# A nanobody on the helical face of an XRE-family antidote protein

The surface covered by the nanobody was a patch of helices and connecting loops on a bacterial plasmid maintenance system antidote protein of the XRE family. It presented phenylalanine and leucine side chains, stretches of accessible backbone, and charged residues of both signs.

Target sequence: MTDKLPPIHPGEILREDFMLPLGLSSNALARAIGVTPARINEIVREKRGITAETALRLARFFGTEVDLWRNLQ

Starting nanobody: QVQLVESGGGLVQPGGSLRLSCAASGSLSSKAQVGWYRQAPGEQRESVASMISPSVTNYADSVKGRFTISRDNAKNTVALQMNSLKPEDTAVYYCHALEVIRDVPVDYWGQGTQVTVSS

Backbone model:
């Protein structure tokens, strides 16, 4: 039963580890990285994965490695 | 208005250690993301280490295991302990903070401190 860990959606990481601690809204993040608020909302609601382009923008904004976002998918 | 002032840079031999310190003046939120970036001549500025939250840290692959970021909210300081230094670590190191004020992310940057690793 426990041979397989459930996948961690990148939206959970973005929401719980980055946005909530900073008090950063989807609208504010969208403005800051140049994507639509709808895109951010879909990611944080775990309805959408993170494209390579969005991963690069998140990495630049938060100062992380790009692979943080890409390796979670 | 937050100002960041770095200290602790200098010249060190390969294999040596340095501790950088960053003093934040003003009212930086304890929830702010803090970190260190570096830029070598002719290269783009790159993230070295960040504390995304009190329990979440991130390091560049090139410094993992050698560098340690820490933060003292009571003293309003951020430190970078750099061990096992290599010539490739030579750069200007910048303290950085990111906080959200009234739904607007605001970046603060220090003036930078030179680190030179040379035999």

Residues are numbered sequentially along each chain, not by an antibody scheme. All structures and binding outcomes described here were computational predictions, and none came from an assay.

In the starting model, CDR3 of the binder laid L98 and P105 against target F61, and V100 against target L22, G23 and L24, while D103 reached target S25 and R31. In CDR2, I52, V56 and N58 rested on target F18, D17 and T64, respectively. Q33 of CDR1 hydrogen-bonded to the target backbone at F62, and framework S47 did so at G63. Framework D61 bonded through its backbone to target E65, despite their like charges.

Each step made substitutions in the baseline, the best design up to that point.

## The binding loops and their target partners

Step 1 introduced S50V+V100Y+D103I, and predicted affinity fell sharply. S50 in CDR2 had only grazed target F62 and G63, whereas V100 had fitted against target L22 to L24 and D103 had formed a salt bridge with target R31. The variant could not be placed reliably. Loss of the charge or crowding by tyrosine may have been responsible, but the effects could not be separated.

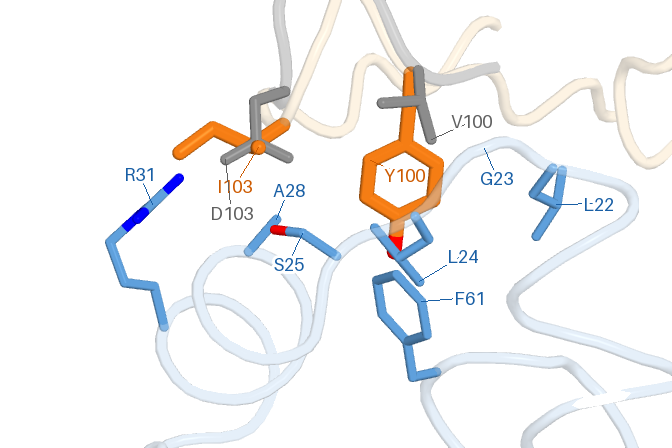
D103I and V100Y overlaid on the earlier pose, with old side chains gray, new ones orange, and target residues, including L22, S25 and R31, blue. These views use one predicted model apiece and draw its polar contacts as dashes; only those that persist from model to model count as bonds in the text.

In step 2, Q33E+S53T+P54A underperformed in silico by a wide margin. Q33 had bonded to the backbone of target F62, while in CDR2 S53 had brushed target P21 and P54 had lacked a steady partner. No dependable pose emerged. Glutamate lacks the hydrogen-bond donor of glutamine and adds a charge, which may have suited that site poorly.

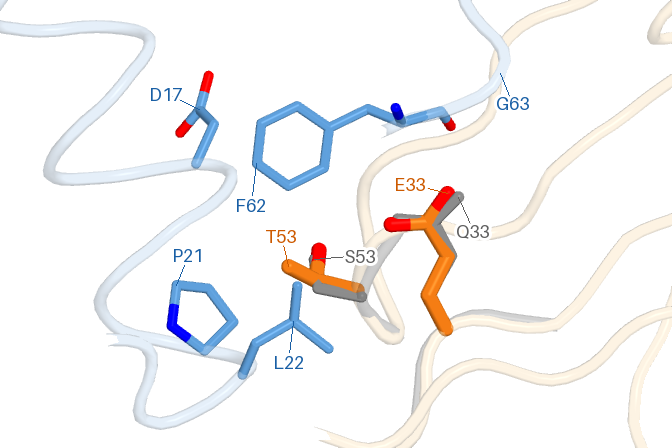
Q33E and S53T on the earlier pose, near target P21, L22 and F62.

Step 3, R102D, left predicted affinity essentially unchanged. Neither residue held a steady target contact at this CDR3 position, which probably explained the tolerance of a charge reversal. Binder V100 lost its contact with target G23, and the starting design remained the baseline.

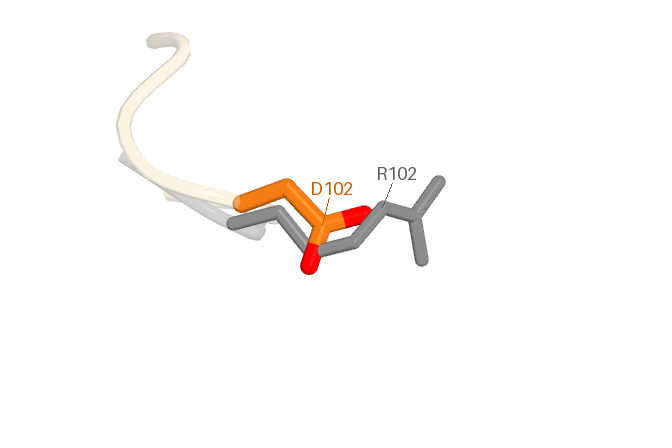
R102D, with no target residue near enough to be drawn.

With I52V+N58D+D103S in step 4, predicted affinity decreased greatly. The substitutions shortened the side chain resting on target F18, put an acid by target T64 and the acidic E65, and removed the carboxylate paired with target R31. Any of these could have contributed, and the model was too uncertain to show replacement contacts.

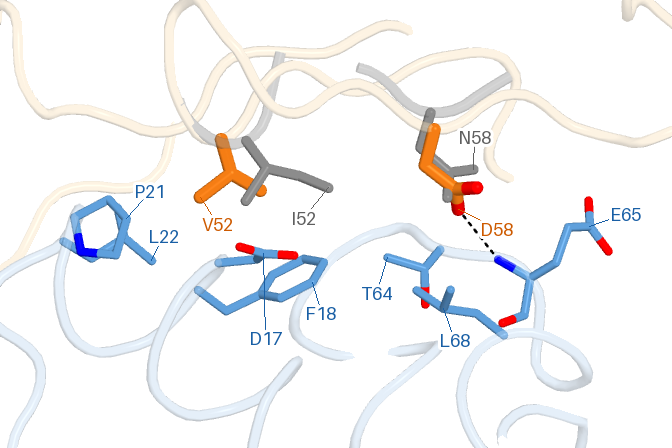
N58D and I52V beside target F18, T64 and E65.

Step 5 placed tyrosines in CDR3 through V100Y+D103Y+P105Y, and the variant strongly underperformed in silico. Compact residues had lain against target L22 to L24 and F61, with the aspartate engaging target S25 and R31. No convincing complex was predicted. The rings may have been too bulky, and the loop also lost an acid and the rigidity of proline.

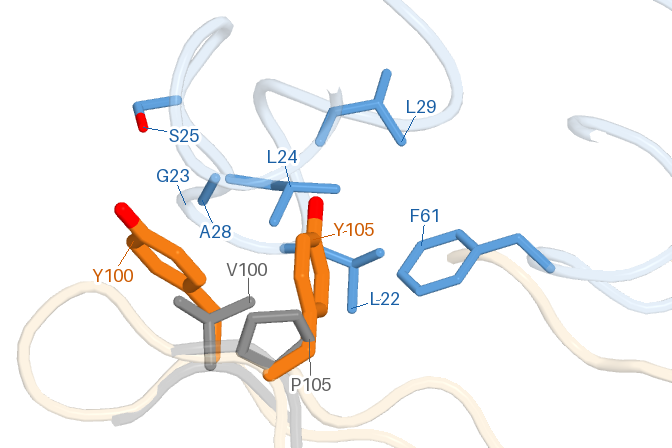
P105Y and V100Y on the earlier pose, with target L22, L24 and F61.

Step 6 altered CDR2 with S50N+S53N+Y59F, and predicted affinity rose. Where the serines had made only glancing contact, N50 hydrogen-bonded to the backbone of target G63, and N53 bonded to the backbone of target D17 while resting on P21. F59, like the tyrosine before it, scarcely met target E65. The longer amides plausibly reached backbone groups that serine could not, although no substitution was isolated. This variant became the baseline.

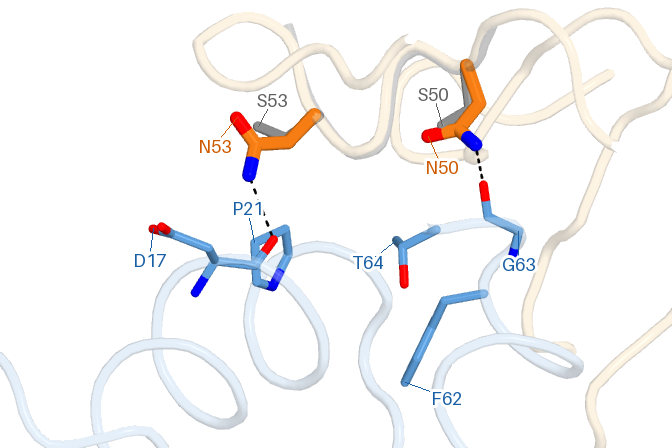
S50N and S53N with target D17, P21 and G63.

## CDR3 and the target surface around S25 and R31

Step 7, I52V+D103T+P105K, brought a steep fall in predicted affinity. In the new baseline, D103 had bonded to both the side chain and backbone of target S25, as well as to R31. P105 had lain on target L24 and F61, and I52 on target F18. The variant had no trustworthy pose. Removing an acid and adding a lysine may have made CDR3 a poor neighbor for the target arginine.

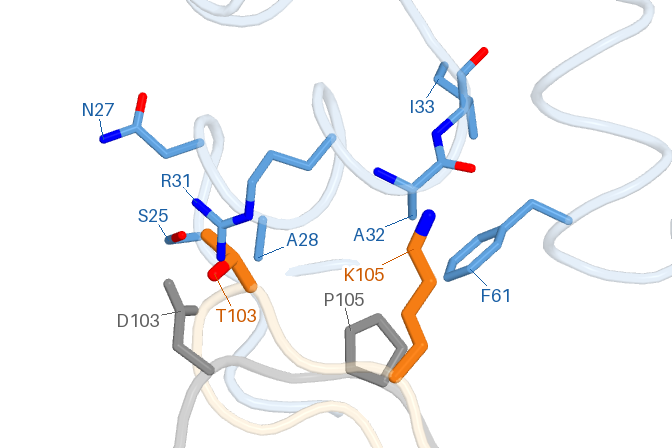
D103T and P105K on the earlier pose, near target S25, R31 and F61.

Step 8 made D103G alone, and predicted affinity decreased markedly. The hydrogen bonds to target S25 and R31 and the salt bridge all vanished, leaving glycine in faint contact with target A28. This isolated the importance of the aspartate, whose carboxylate could both accept hydrogen bonds and offset the arginine's charge. Glycine may also have loosened the loop.

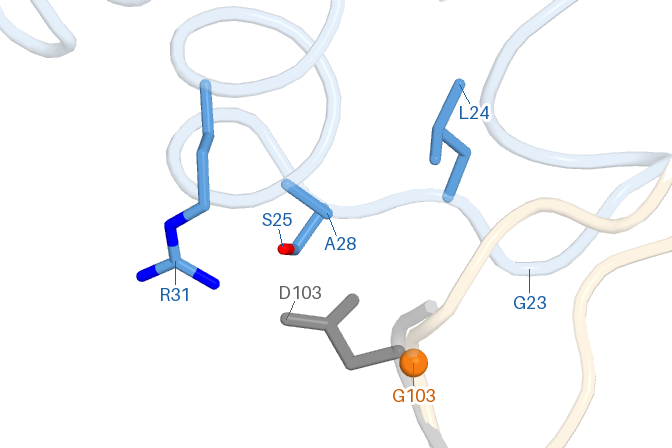
D103G beside target S25, A28 and R31.

In step 9, R102D was made in the current baseline, and predicted affinity held about level. The position again had no lasting target partner before or after, and binder P105 lost contact with target L24 at no evident cost. Charge thus seemed to matter far less here than at the adjacent position 103. The substitution was not kept.

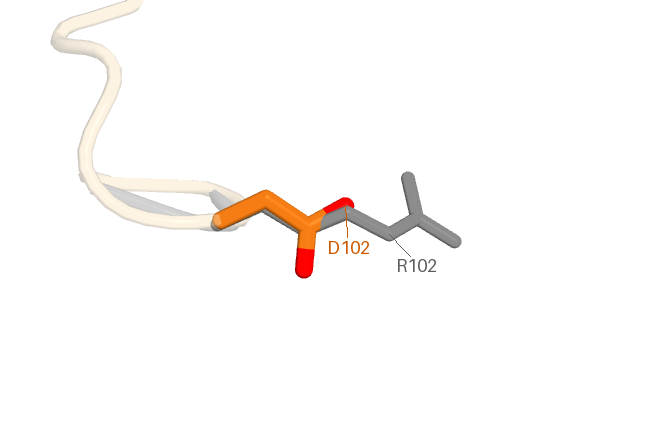
R102D, shown without target residues because none lay close enough.

## The target loop following F62

Step 10 lengthened a CDR2 side chain with N50Q, and predicted affinity increased. Glutamine packed against target G63 instead of hydrogen-bonding to its backbone. Elsewhere, binder N58 gained a hydrogen bond to the backbone of target E65, and binder P105 lost contact with target L24. The benefit may have come from a small resettling of CDR2 along the target loop. Q50 was carried forward.

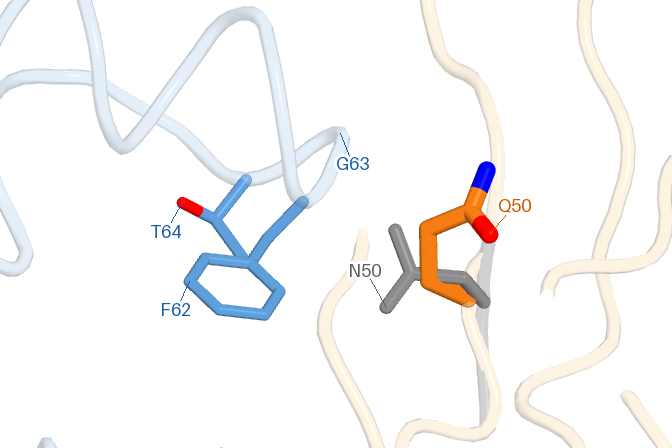
N50Q against target F62, G63 and T64.

Step 11 combined Q33L+Q50N+T57I, and the variant outperformed the baseline in silico. L33 packed against target F62 in place of the glutamine's hydrogen bond, and the restored N50 bonded to the backbone of target F62 and G63. Position 57 in CDR2 had no steady contact with either side chain. Binder I52 gained packing on target L22, and V56 on target F18, while binder N53 and N58 lost their bonds to the target backbone.

A reasonable reading was that leucine supplied a nonpolar partner for the phenylalanine while asparagine satisfied the nearby backbone, though individual contributions were unresolved. All three substitutions entered the baseline.

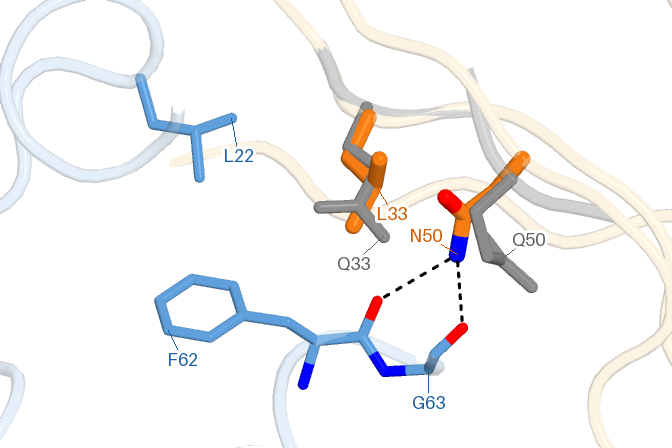
Q50N and Q33L with target L22, F62 and G63.

## The nonpolar surface at target F18, F61 and F62

Under V56E+L98N+D103N in step 12, predicted affinity fell a long way. V56 had rested on target D17 and F18, L98 had covered target F61, and D103 had paired with target R31. No reliable arrangement was found for the variant. An acid beside target D17, a polar amide against an aromatic ring and the loss of the salt bridge were all plausible penalties.

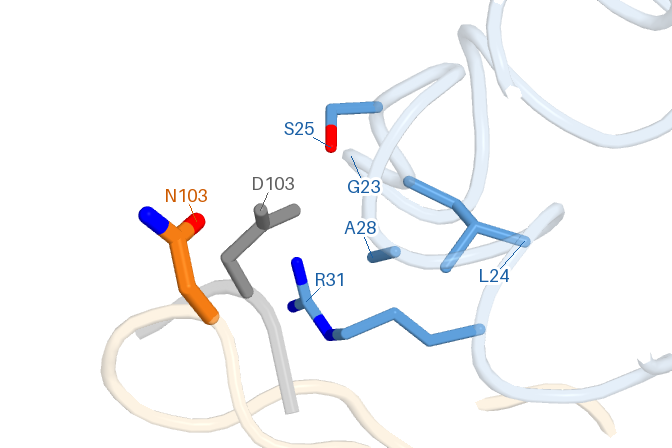
D103N on the earlier pose, near target S25, A28 and R31.

Step 13, V56Y, underperformed in silico. Tyrosine still lay against target D17 and F18, as valine had, but binder N58 lost its packing on target T64. Accommodating the larger ring may have displaced the neighboring part of CDR2.

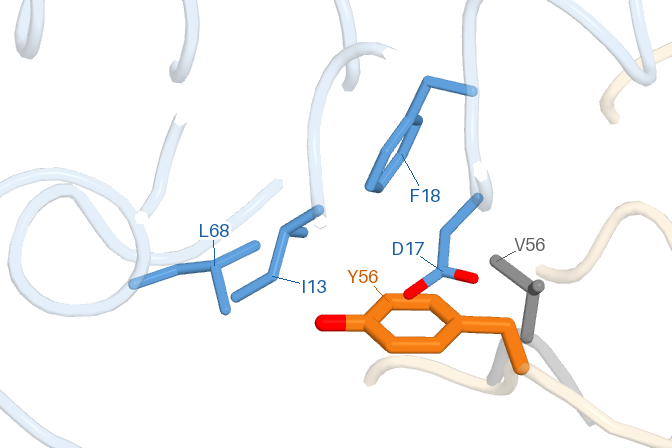
V56Y among target I13, D17, F18 and L68.

With V56I in step 14, predicted affinity stayed about the same. Isoleucine kept the contact with target D17 and exchanged target F18 for P21, while binder I52 also came away from F18. An aliphatic residue close to valine in size appeared tolerable despite these shifts. The baseline retained V56.

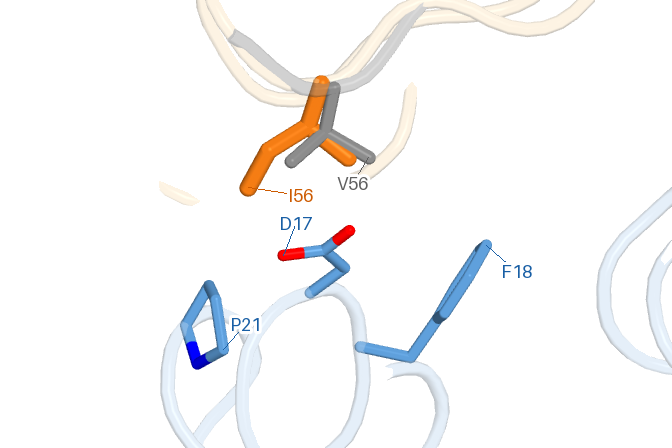
V56I beside target D17, F18 and P21.

Step 15 introduced I52L+V56A+L98I, and there was a large decrease in predicted affinity. L52 preserved the isoleucine's contacts with target F18, P21 and L22. A56, however, lost target F18 and hardly reached D17, and I98 only skimmed target L22 and F61, where leucine had packed on F61. The thinner packing at positions 56 and 98 was the likelier cause, suggesting that length and branching mattered even among nonpolar residues.

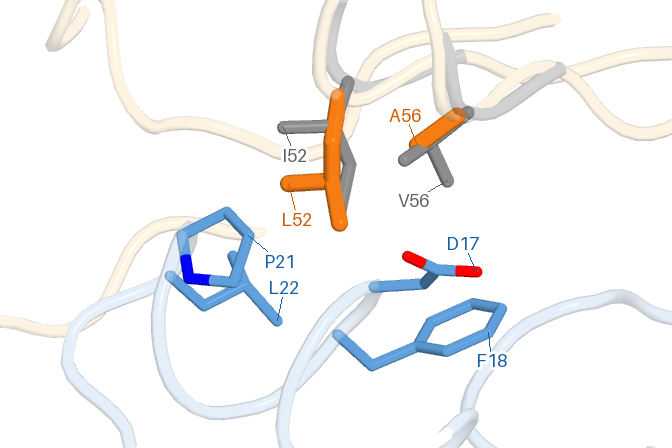
I52L and V56A with target D17, F18, P21 and L22.

In step 16, I52W+V56I+P105R underperformed heavily in silico. The variant gave no credible pose. Since V56I alone had been neutral, suspicion fell on the other substitutions or on the combination. Tryptophan may have been too large for the isoleucine's place on target F18, P21 and L22, and arginine put a long, charged chain where proline had met target F61.

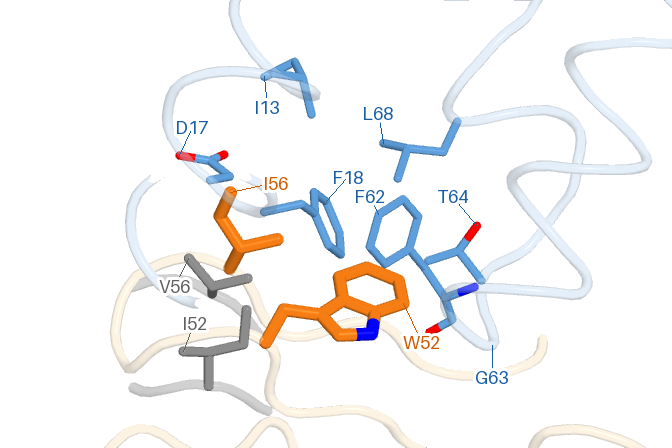
I52W and V56I on the earlier pose, near target D17, F18 and F62.

Step 17 made L33V+V56E+L98M, and predicted affinity decreased steeply. The original residues had covered target F62, D17 with F18, and F61, respectively, and their replacements could not be positioned with confidence. Valine may have fallen short of target F62, and glutamate may have been repelled by target D17. The effect of the more flexible methionine could not be distinguished.

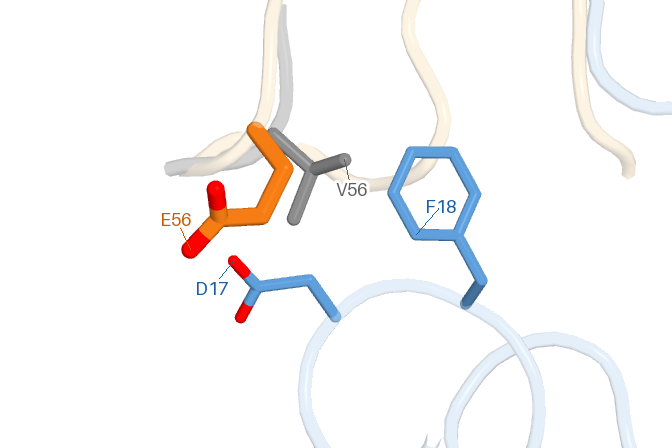
V56E on the earlier pose, beside target D17 and F18.

With L33D alone in step 18, predicted affinity fell far below the baseline. Leucine had packed against target F62, and the aspartate variant had no well-defined binding mode. A short, charged side chain would offer little nonpolar surface and be costly to remove from water. That inference also fitted the glutamate-containing variant of step 2.

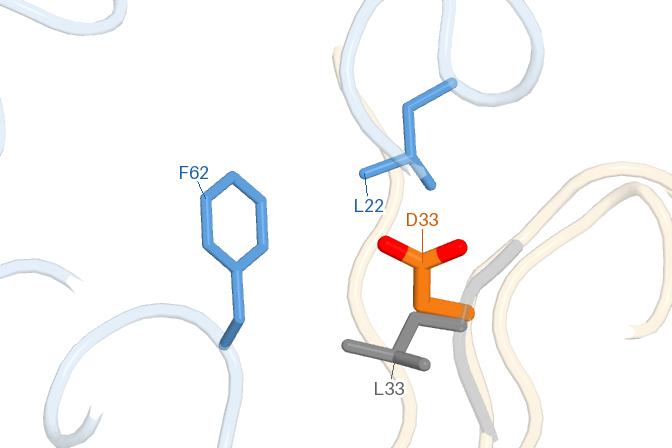
L33D on the earlier pose, with target L22 and F62.

## The interface as a whole

The best design was the one reached in step 11. It carried Q33L+S50N+S53N+T57I+Y59F relative to the starting nanobody, which it far outperformed in silico, and its interface was predicted with confidence.

Final nanobody: QVQLVESGGGLVQPGGSLRLSCAASGSLSSKALVGWYRQAPGEQRESVANMINPSVINFADSVKGRFTISRDNAKNTVALQMNSLKPEDTAVYYCHALEVIRDVPVDYWGQGTQVTVSS

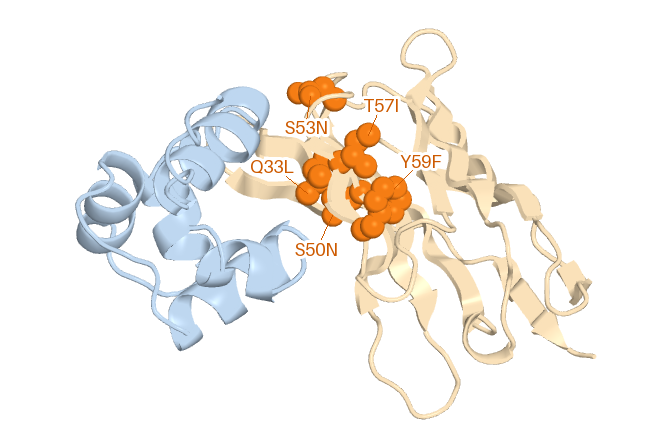
The final complex, with the target pale blue, the binder pale orange, and side chains that differ from the start as orange spheres.

The predictions favored moderately sized aliphatic side chains over the target's nonpolar surface. Binder L33 covered target F62, I52 and V56 shared target F18, L98 and P105 shared target F61, and V100 lay along target L22 to L24. Valine and isoleucine served about equally at position 56. Evidence for positions 52, 98, 100 and 105 was less direct, because they were changed only in combinations.

Among polar residues, the predictions favored aspartate at binder position 103, facing target S25 and R31, and every variant that replaced it fared much worse. They also favored an amide at position 50, alongside binder S47 at target G63. Glutamine did better in the direct comparison, although the best design paired asparagine with L33. Position 102 accepted either charge.

The predicted liabilities were loss of D103, an acid at position 33 and a tyrosine ring at position 56. With less certainty, the predictions also argued against shrinking, greatly enlarging or adding charge to the binder residues that covered the target's phenylalanines.